Fitting an antibody to a helix-turn-helix protein

A tyrosine on a short loop between two helices is the landmark of this site, offering both an aromatic ring to lean on and a hydroxyl for hydrogen bonds. It belongs to our target, a DNA-binding helix-turn-helix protein from Lachnospiraceae, and the binder is an antibody Fv.

Target sequence: MRKGQNMYFNQAEFGQRVKALRKENGYTLQQMADELNISYEHYKKIENGSHGCSIGLLLDISSFFDASTDYLLTGRSFETLHLQKQISSAQDILEGIMKSLK

Starting design: VH: EVQLVESGGALVQPGRSLRLSCAASGFTYSKPRSHWVRQAPGKGLEWVSGIDWTGHILGYADSVKGRFTISRDNAKNSLYLQVNSLRAEDTALYYCVKRYIRIRYGDGTVEAEEYWGQGTLVTVSS VL: DIVMTQFPLSLPVTPGEPASISCRSSQSLLSVRGFYKLDWYLQKPGQSPQLLIYLAYFRASGVPDRFSGSGSGTDFTLKISRVEAEDVGVYYCMQSTLEYTFGQGTRLEIK

Predicted structure:
Amino acid sequence: MRKGQNMYFNQAEFGQRVKALRKENGYTLQQMADELNISYEHYKKIENGSHGCSIGLLLDISSFFDASTDYLLTGRSFETLHLQKQISSAQDILEGIMKSLK
Amino acid sequence: EVQLVESGGALVQPGRSLRLSCAASGFTYSKPRSHWVRQAPGKGLEWVSGIDWTGHILGYADSVKGRFTISRDNAKNSLYLQVNSLRAEDTALYYCVKRYIRIRYGDGTVEAEEYWGQGTLVTVSS
Amino acid sequence: DIVMTQFPLSLPVTPGEPASISCRSSQSLLSVRGFYKLDWYLQKPGQSPQLLIYLAYFRASGVPDRFSGSGSGTDFTLKISRVEAEDVGVYYCMQSTLEYTFGQGTRLEIK
Repeated sequence: MRKGQNMYFNQAEFGQRVKALRKENGYTLQQMADELNISYEHYKKIENGSHGCSIGLLLDISSFFDASTDYLLTGRSFETLHLQKQISSAQDILEGIMKSLK
Repeated sequence: EVQLVESGGALVQPGRSLRLSCAASGFTYSKPRSHWVRQAPGKGLEWVSGIDWTGHILGYADSVKGRFTISRDNAKNSLYLQVNSLRAEDTALYYCVKRYIRIRYGDGTVEAEEYWGQGTLVTVSS
Repeated sequence: DIVMTQFPLSLPVTPGEPASISCRSSQSLLSVRGFYKLDWYLQKPGQSPQLLIYLAYFRASGVPDRFSGSGSGTDFTLKISRVEAEDVGVYYCMQSTLEYTFGQGTRLEIK
């Protein structure tokens, strides 16, 4: 049994990330179903994790929210975002050090 | 070049209505959020309302809820604000704003475009 | 509603010196995807506002590198490393989570 770091599809976690994006943007369940051209019941089941997501629907959700498929599938975010936050944090630390030297 | 041109501002008595318009040209982004922002003479900026590319209304400032209605016409690339039951405190320069900020995870691209019109003046005076 | 509070409201500066403007929100501006939805604007006299900094940290196109943004959570700062005469105007922070809210503005003037 191998269990190192492994990307796997967690249907419930996928649904929770989609739900979080929907709520952050102020959409209702019905509005999402309409935009994705699927039934209300289908969309509701995607969010609660009781129904799988087709590749086509994944790409539609990705395009709609401007969220990478990697984020949607695994929860991982990449590169430029983290680097910019790290740069800002380093700038704050450097500024604090410079104030201490005065 | 992107241009936003507001129109429909006027001098009106309290209780009257106006329809403000914003015509956009040169805008090529597919998923903008559009907003109305107002500024009373000598005062700061106040967000009024917003609508996204799907027609989803993002909300209204508490000061205008129930009186103002945001809408758009995609075919005309136009944004509207119906301003009803106008009050003296609604006196302001009304700006049209189109906004697009995108963060792409795969390639790390961060894109931001935002455009403001010159405003249309609404004066509410008895 | 998210309340945005700016400090100071008036900022006289000497050309060539640094300037700093603070902005506080009544609640965290952290988005689901890990960005702070906090923007900075400059309104020069007689002009429409222009975007300076978006998502707390990123300079808008054409904005000089003497402008920078920092902060996290509810506390954010706009810094100008060396103020120039063209920087005169009113600076606003704005939260952009869903319904937007502006700070009161900080009037920057050359003394």

Binder residues carry HC or LC for heavy or light chain, numbered sequentially along each chain, and unprefixed residues are the target's. Every structure and outcome here is computed, with no experiment to confirm it.

At the start, heavy-chain CDR-H2 covers that tyrosine, Tyr27, and nearby Phe64, while light-chain CDR-L1 lies against Ala20, Leu21, Glu24 and Tyr71. Each design is built on and compared with the best so far, which we call the template.

After HC K31S, the binder shows a large predicted loss in affinity. HC Lys31, in CDR-H1, hydrogen bonds to the side chain and backbone of Ser63, at the end of a helix. The serine variant has no reliable pose, so we can only infer that lysine's reach or charge is missed.

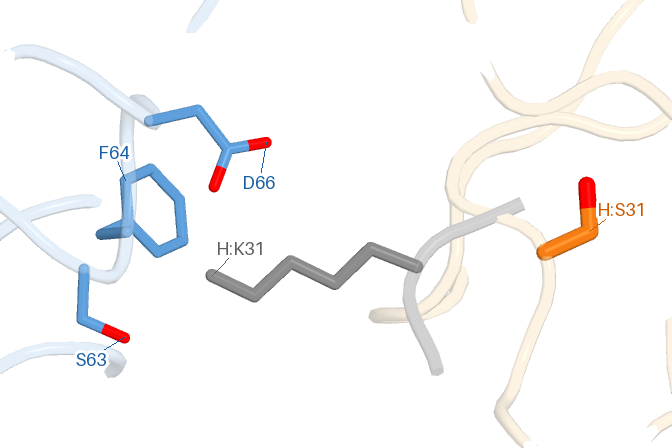
HC K31S overlaid on the template's pose near Ser63, Phe64 and Asp66, with the old side chain gray, the new one orange and target residues blue. Throughout, dashed lines are the polar contacts of just the one model drawn; the text counts only contacts that most of the models share.

Modelled engagement of the target by the HC R33F variant wanes sharply. HC Arg33, also in CDR-H1, hydrogen bonds to Asn25. Phenylalanine's ring cannot supply that bond, which may be why no convincing complex emerges.

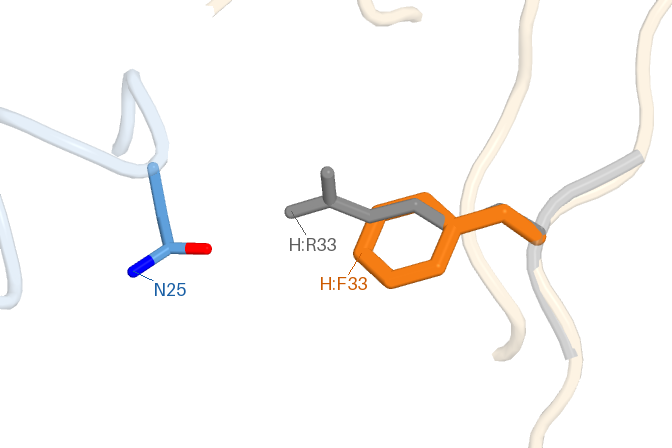
HC R33F overlaid on the template's pose beside Asn25.

Carrying HC Y105T and LC V32N/L98I, the binder is impaired in predicted binding. In the template, HC Tyr105 rests on Ser68 and Ser77, LC Leu98 on Asn25, and LC Val32 on Ala20, Leu21 and Glu24, with a backbone hydrogen bond to Glu24. Polar asparagine could be a poor match for that largely greasy patch, but the new pose is uncertain and no change is isolated.

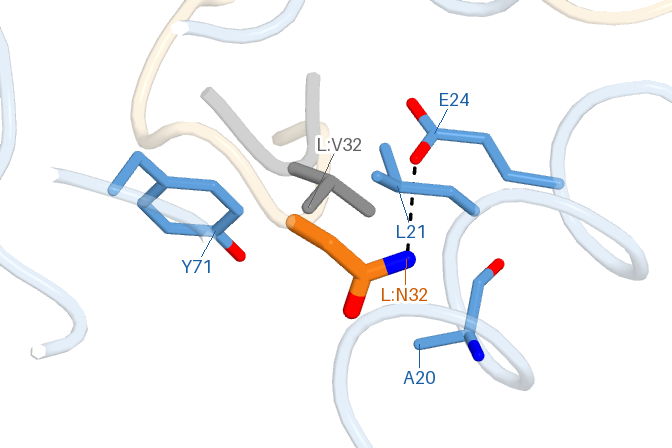
LC V32N with Ala20, Leu21, Glu24 and Tyr71.

After HC W53F/H56Y and LC F35W, the binder is expected to bind far more loosely. HC Trp53 lies against Phe64 and LC Phe35 against Leu81, while HC His56 leans on Tyr27 and hydrogen bonds to Gln31 and the backbone of Asn25 and Gly26. Every replacement is aromatic, yet no dependable pose results. Ring size and the placement of polar atoms may matter, though we cannot say where.

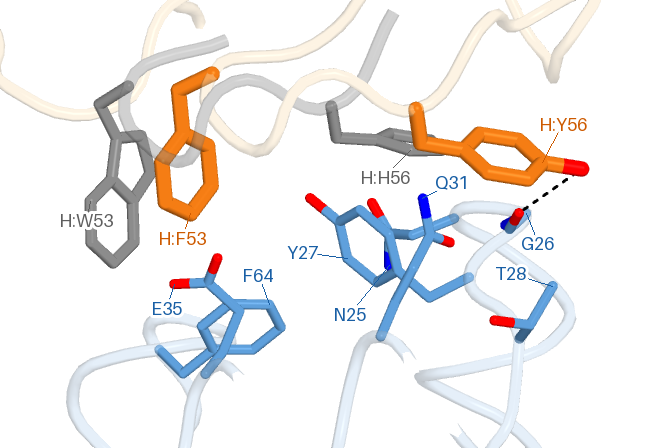
HC W53F/H56Y with Asn25, Gly26, Tyr27, Gln31 and Phe64.

The HC K31N and LC F35Y/T97R variant loses much of its computed affinity. It shortens the lysine that reaches Ser63, adds a hydroxyl to the ring on Leu81, and puts arginine where LC Thr97 grazes Glu24. The pose is unresolved, and losing the lysine is one plausible cause among these.

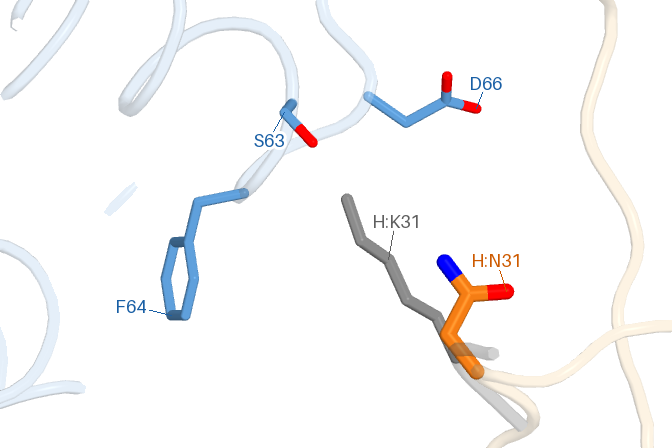
HC K31N with Ser63, Phe64 and Asp66.

After HC K31E/V110Y and LC G34E, the binder shows a steep drop in predicted affinity. Neither HC Val110 nor LC Gly34 has a steady target contact in the template. Glutamate cannot donate lysine's hydrogen bonds to Ser63 and might be repelled by nearby Asp66, but without a trustworthy pose the other changes remain suspects too.

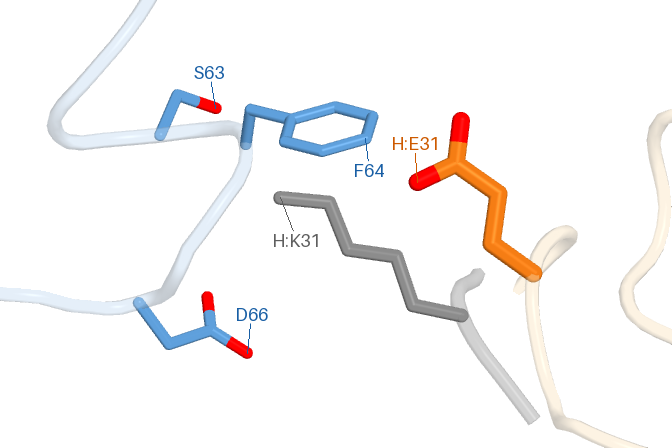
HC K31E overlaid on the template's pose near Ser63, Phe64 and Asp66.

Predicted engagement by the HC D52Y variant persists about unchanged. HC Asp52, in CDR-H2, hydrogen bonds to Tyr27. The new tyrosine instead lies against Tyr27 and Asn25 and bonds to Asn25, while HC Thr54 picks up a bond to Tyr27. It looks like an even trade, and the template stays.

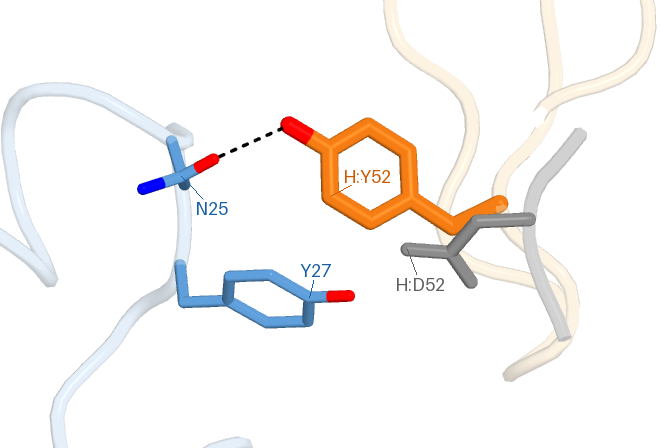
HC D52Y with Asn25 and Tyr27.

Carrying HC Y105S, the binder is essentially unchanged in modelled binding. The CDR-H3 tyrosine rests on Ser68 and Ser77, whereas serine only brushes Ser68. A large ring against these small polar residues apparently contributes little. We keep the template.

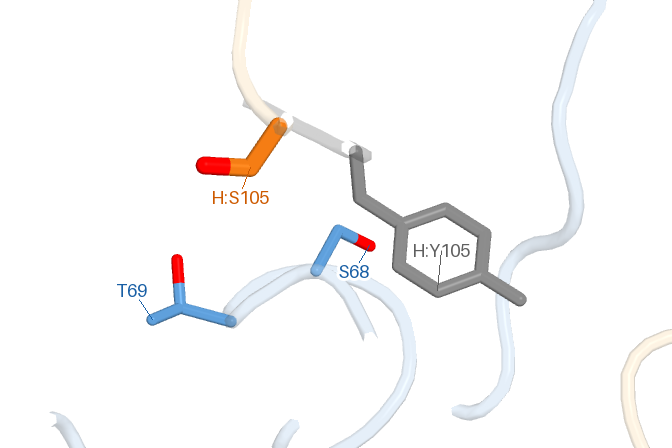
HC Y105S with Ser68 and Thr69, the template overlaid on the new pose.

After LC Y57Q, the binder is predicted to bind much more loosely. LC Tyr57, in CDR-L2, lies against Lys85, and an aromatic face is a good partner for lysine's long hydrocarbon stem. Glutamine lacks that face, a possible reason the variant finds no settled pose.

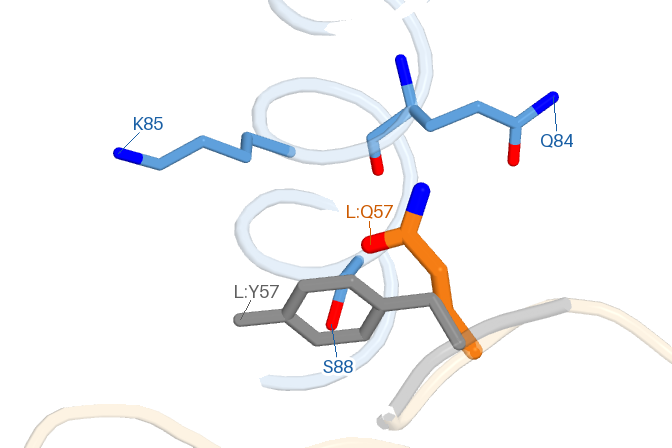
LC Y57Q overlaid on the template's pose near Gln84, Lys85 and Ser88.

The HC T54M variant roughly keeps its computed affinity. HC Thr54 touches Glu35 and Phe64, and methionine extends that contact to Tyr27, while HC Trp53 gains contact with Glu35. However, HC Lys31 loses its bond to the Ser63 side chain and HC His56 its bond to the Asn25 backbone. Gains and losses may cancel, and the change is not carried forward.

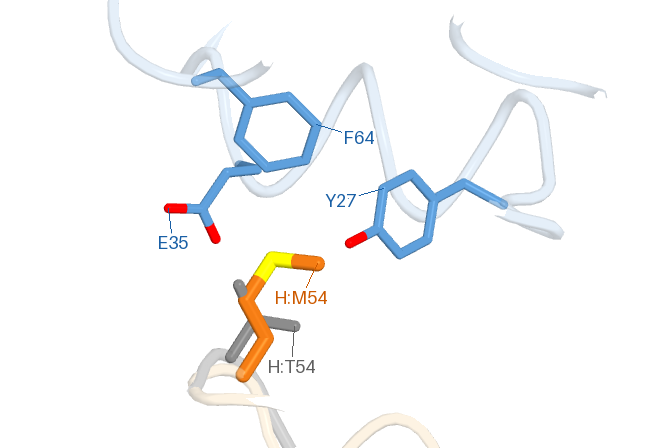
HC T54M with Tyr27, Glu35 and Phe64.

After LC S31G, the binder shows a large loss in expected affinity and has no credible pose. LC Ser31 only skims Glu24, so its contacts don't explain this. Glycine may loosen the CDR-L1 loop that positions LC Val32 and LC Arg33.

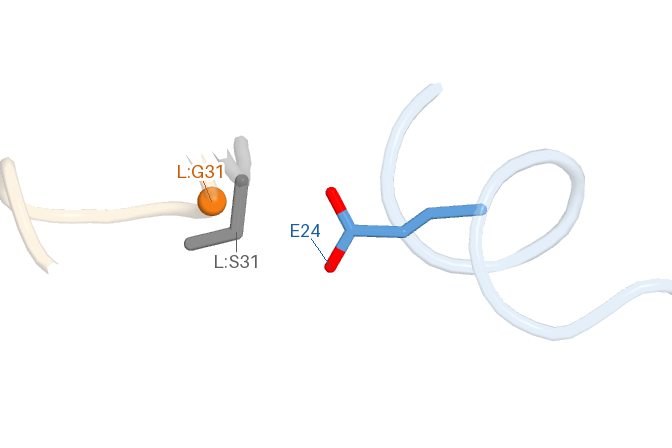
LC S31G overlaid on the template's pose beside Glu24.

Modelled engagement by the HC K31E and LC F35H/F58N variant falls away steeply. Besides reversing the charge beside Ser63, it puts more polar groups in place of the phenylalanines on Leu81 and Gln84. No pose is firm enough to divide the blame, although every design replacing HC Lys31 so far has fared badly.

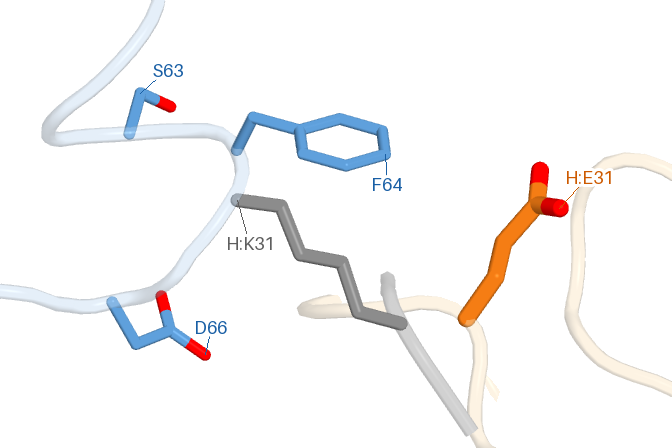
HC K31E overlaid on the template's pose, with Ser63, Phe64 and Asp66.

Carrying LC Y57S, the binder is severely impaired in predicted binding. The ring against Lys85 is gone, and again the complex cannot be placed reliably. With both glutamine and serine falling short, the ring seems to supply something that a polar group alone does not.

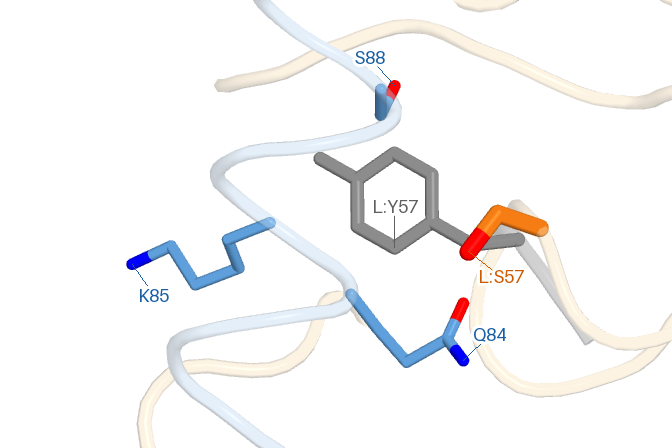
LC Y57S overlaid on the template's pose near Gln84, Lys85 and Ser88.

After LC R33Q, the binder is predicted to bind tighter, and this design becomes the template. LC Arg33 nestles against Leu21, Ala67 and Tyr71 and hydrogen bonds to the backbone of Phe65 and Asp66. Glutamine keeps the packing without those bonds. Elsewhere, HC Tyr105 leaves Ser68 and LC Lys37 loses its salt bridge to Glu24. Lost contacts hardly explain a gain, but a shorter, neutral side chain may be easier to bury in this nonpolar spot.

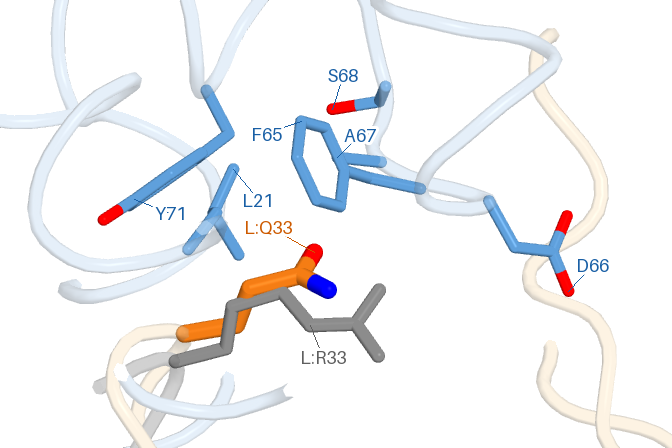
LC R33Q with Leu21, Phe65, Asp66, Ala67 and Tyr71.

The HC T54D variant loses predicted affinity. Aspartate gains a hydrogen bond to Tyr27, but it gives up threonine's contact with Phe64 and sets a negative charge against Glu35. Repulsion and poorer packing probably outweigh the new bond.

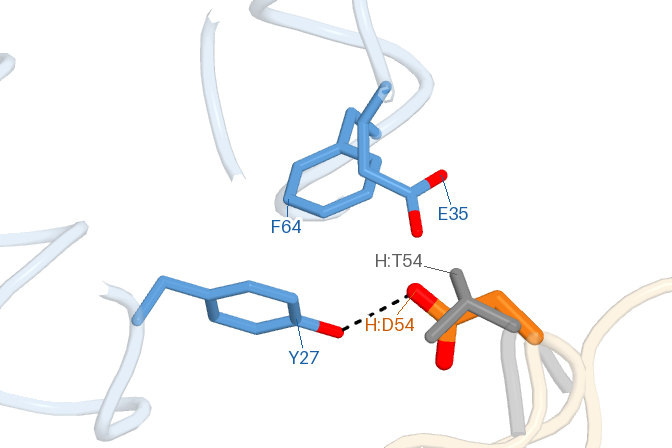
HC T54D with Tyr27, Glu35 and Phe64.

After HC H56K, the binder shows about the same computed affinity as the template. Here HC His56 leans on Tyr27 and bonds to the Asn25 backbone. Lysine lies along Gly26 and Tyr27 and bonds to the Gly26 backbone instead, while HC Val110 picks up Phe78. Either side chain seems able to serve this loop, and histidine stays.

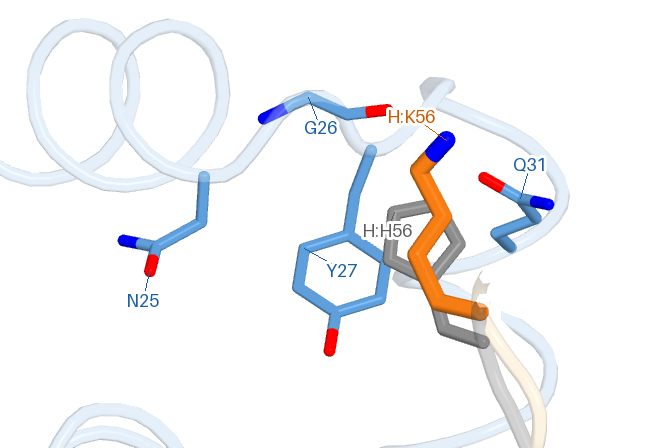
HC H56K with Asn25, Gly26, Tyr27 and Gln31.

Predicted engagement by the HC T54I/Y105E/D107G variant intensifies, making it the new template. Isoleucine keeps threonine's contacts with Glu35 and Phe64 and adds Tyr27, while HC His56 regains bonds to Gln31 and the Gly26 backbone. HC Glu105, like the tyrosine before it, only grazes Thr69. HC Gly107 brushes Leu81, where aspartate had no steady contact. A compact hydrophobic side chain plausibly suits the space by Tyr27 and Phe64, but methionine reached the same residues without a gain, and none of these changes is tested alone.

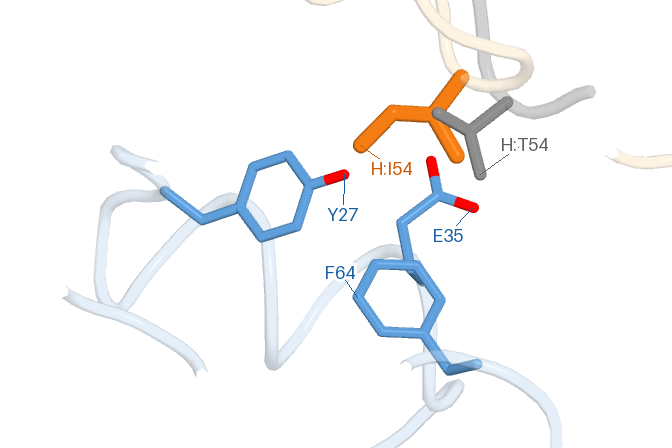
HC T54I with Tyr27, Glu35 and Phe64.

That design is the best overall, combining HC T54I/Y105E/D107G with LC R33Q. Its predicted binding is far better than the start's, with moderate confidence in the modelled interface.

Final design: VH: EVQLVESGGALVQPGRSLRLSCAASGFTYSKPRSHWVRQAPGKGLEWVSGIDWIGHILGYADSVKGRFTISRDNAKNSLYLQVNSLRAEDTALYYCVKRYIRIREGGGTVEAEEYWGQGTLVTVSS VL: DIVMTQFPLSLPVTPGEPASISCRSSQSLLSVQGFYKLDWYLQKPGQSPQLLIYLAYFRASGVPDRFSGSGSGTDFTLKISRVEAEDVGVYYCMQSTLEYTFGQGTRLEIK

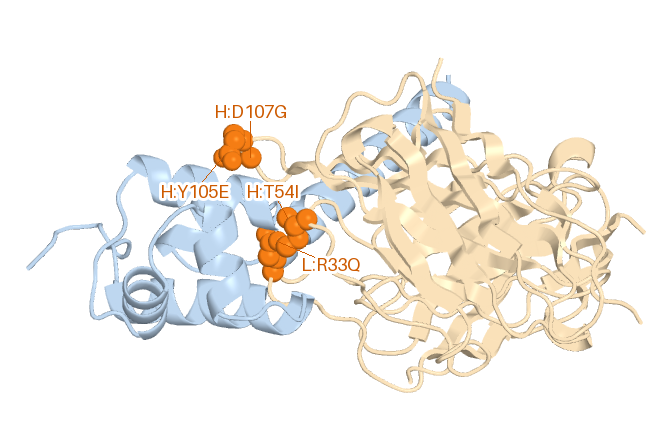
The final complex, with the target pale blue, the binder pale orange and side chains that differ from the start as orange spheres.

So what does this target want? Around Tyr27 and Phe64, the predictions favor nonpolar packing edged with hydrogen bonds. HC Trp53 and HC Ile54 supply the packing, HC Arg33 bonds to Asn25, and HC Asp52 bonds to Tyr27, though tyrosine did as well there. HC position 56 suits a donor that can reach the loop backbone, with histidine and lysine comparable.

On the patch formed by Leu21, Ala67 and Tyr71, they favor neutral glutamine over arginine at LC position 33, next to the small hydrophobic LC Val32. In the final model that glutamine also bonds to the Asp66 backbone and, through its own backbone, to Phe78. Aromatics cover the target's later helix, with LC Phe35 and LC Phe58 now on Phe78 and LC Tyr57 on His82. HC position 105 looks permissive.

The predictions argue against an acid at HC position 54 beside Glu35, phenylalanine at HC position 33, glycine at LC position 31, and glutamine or serine in place of LC Tyr57. They also favor keeping HC Lys31, with the caveat that its Ser63 bonds are absent from the final model, where HC Tyr29 bonds to nearby Asp66.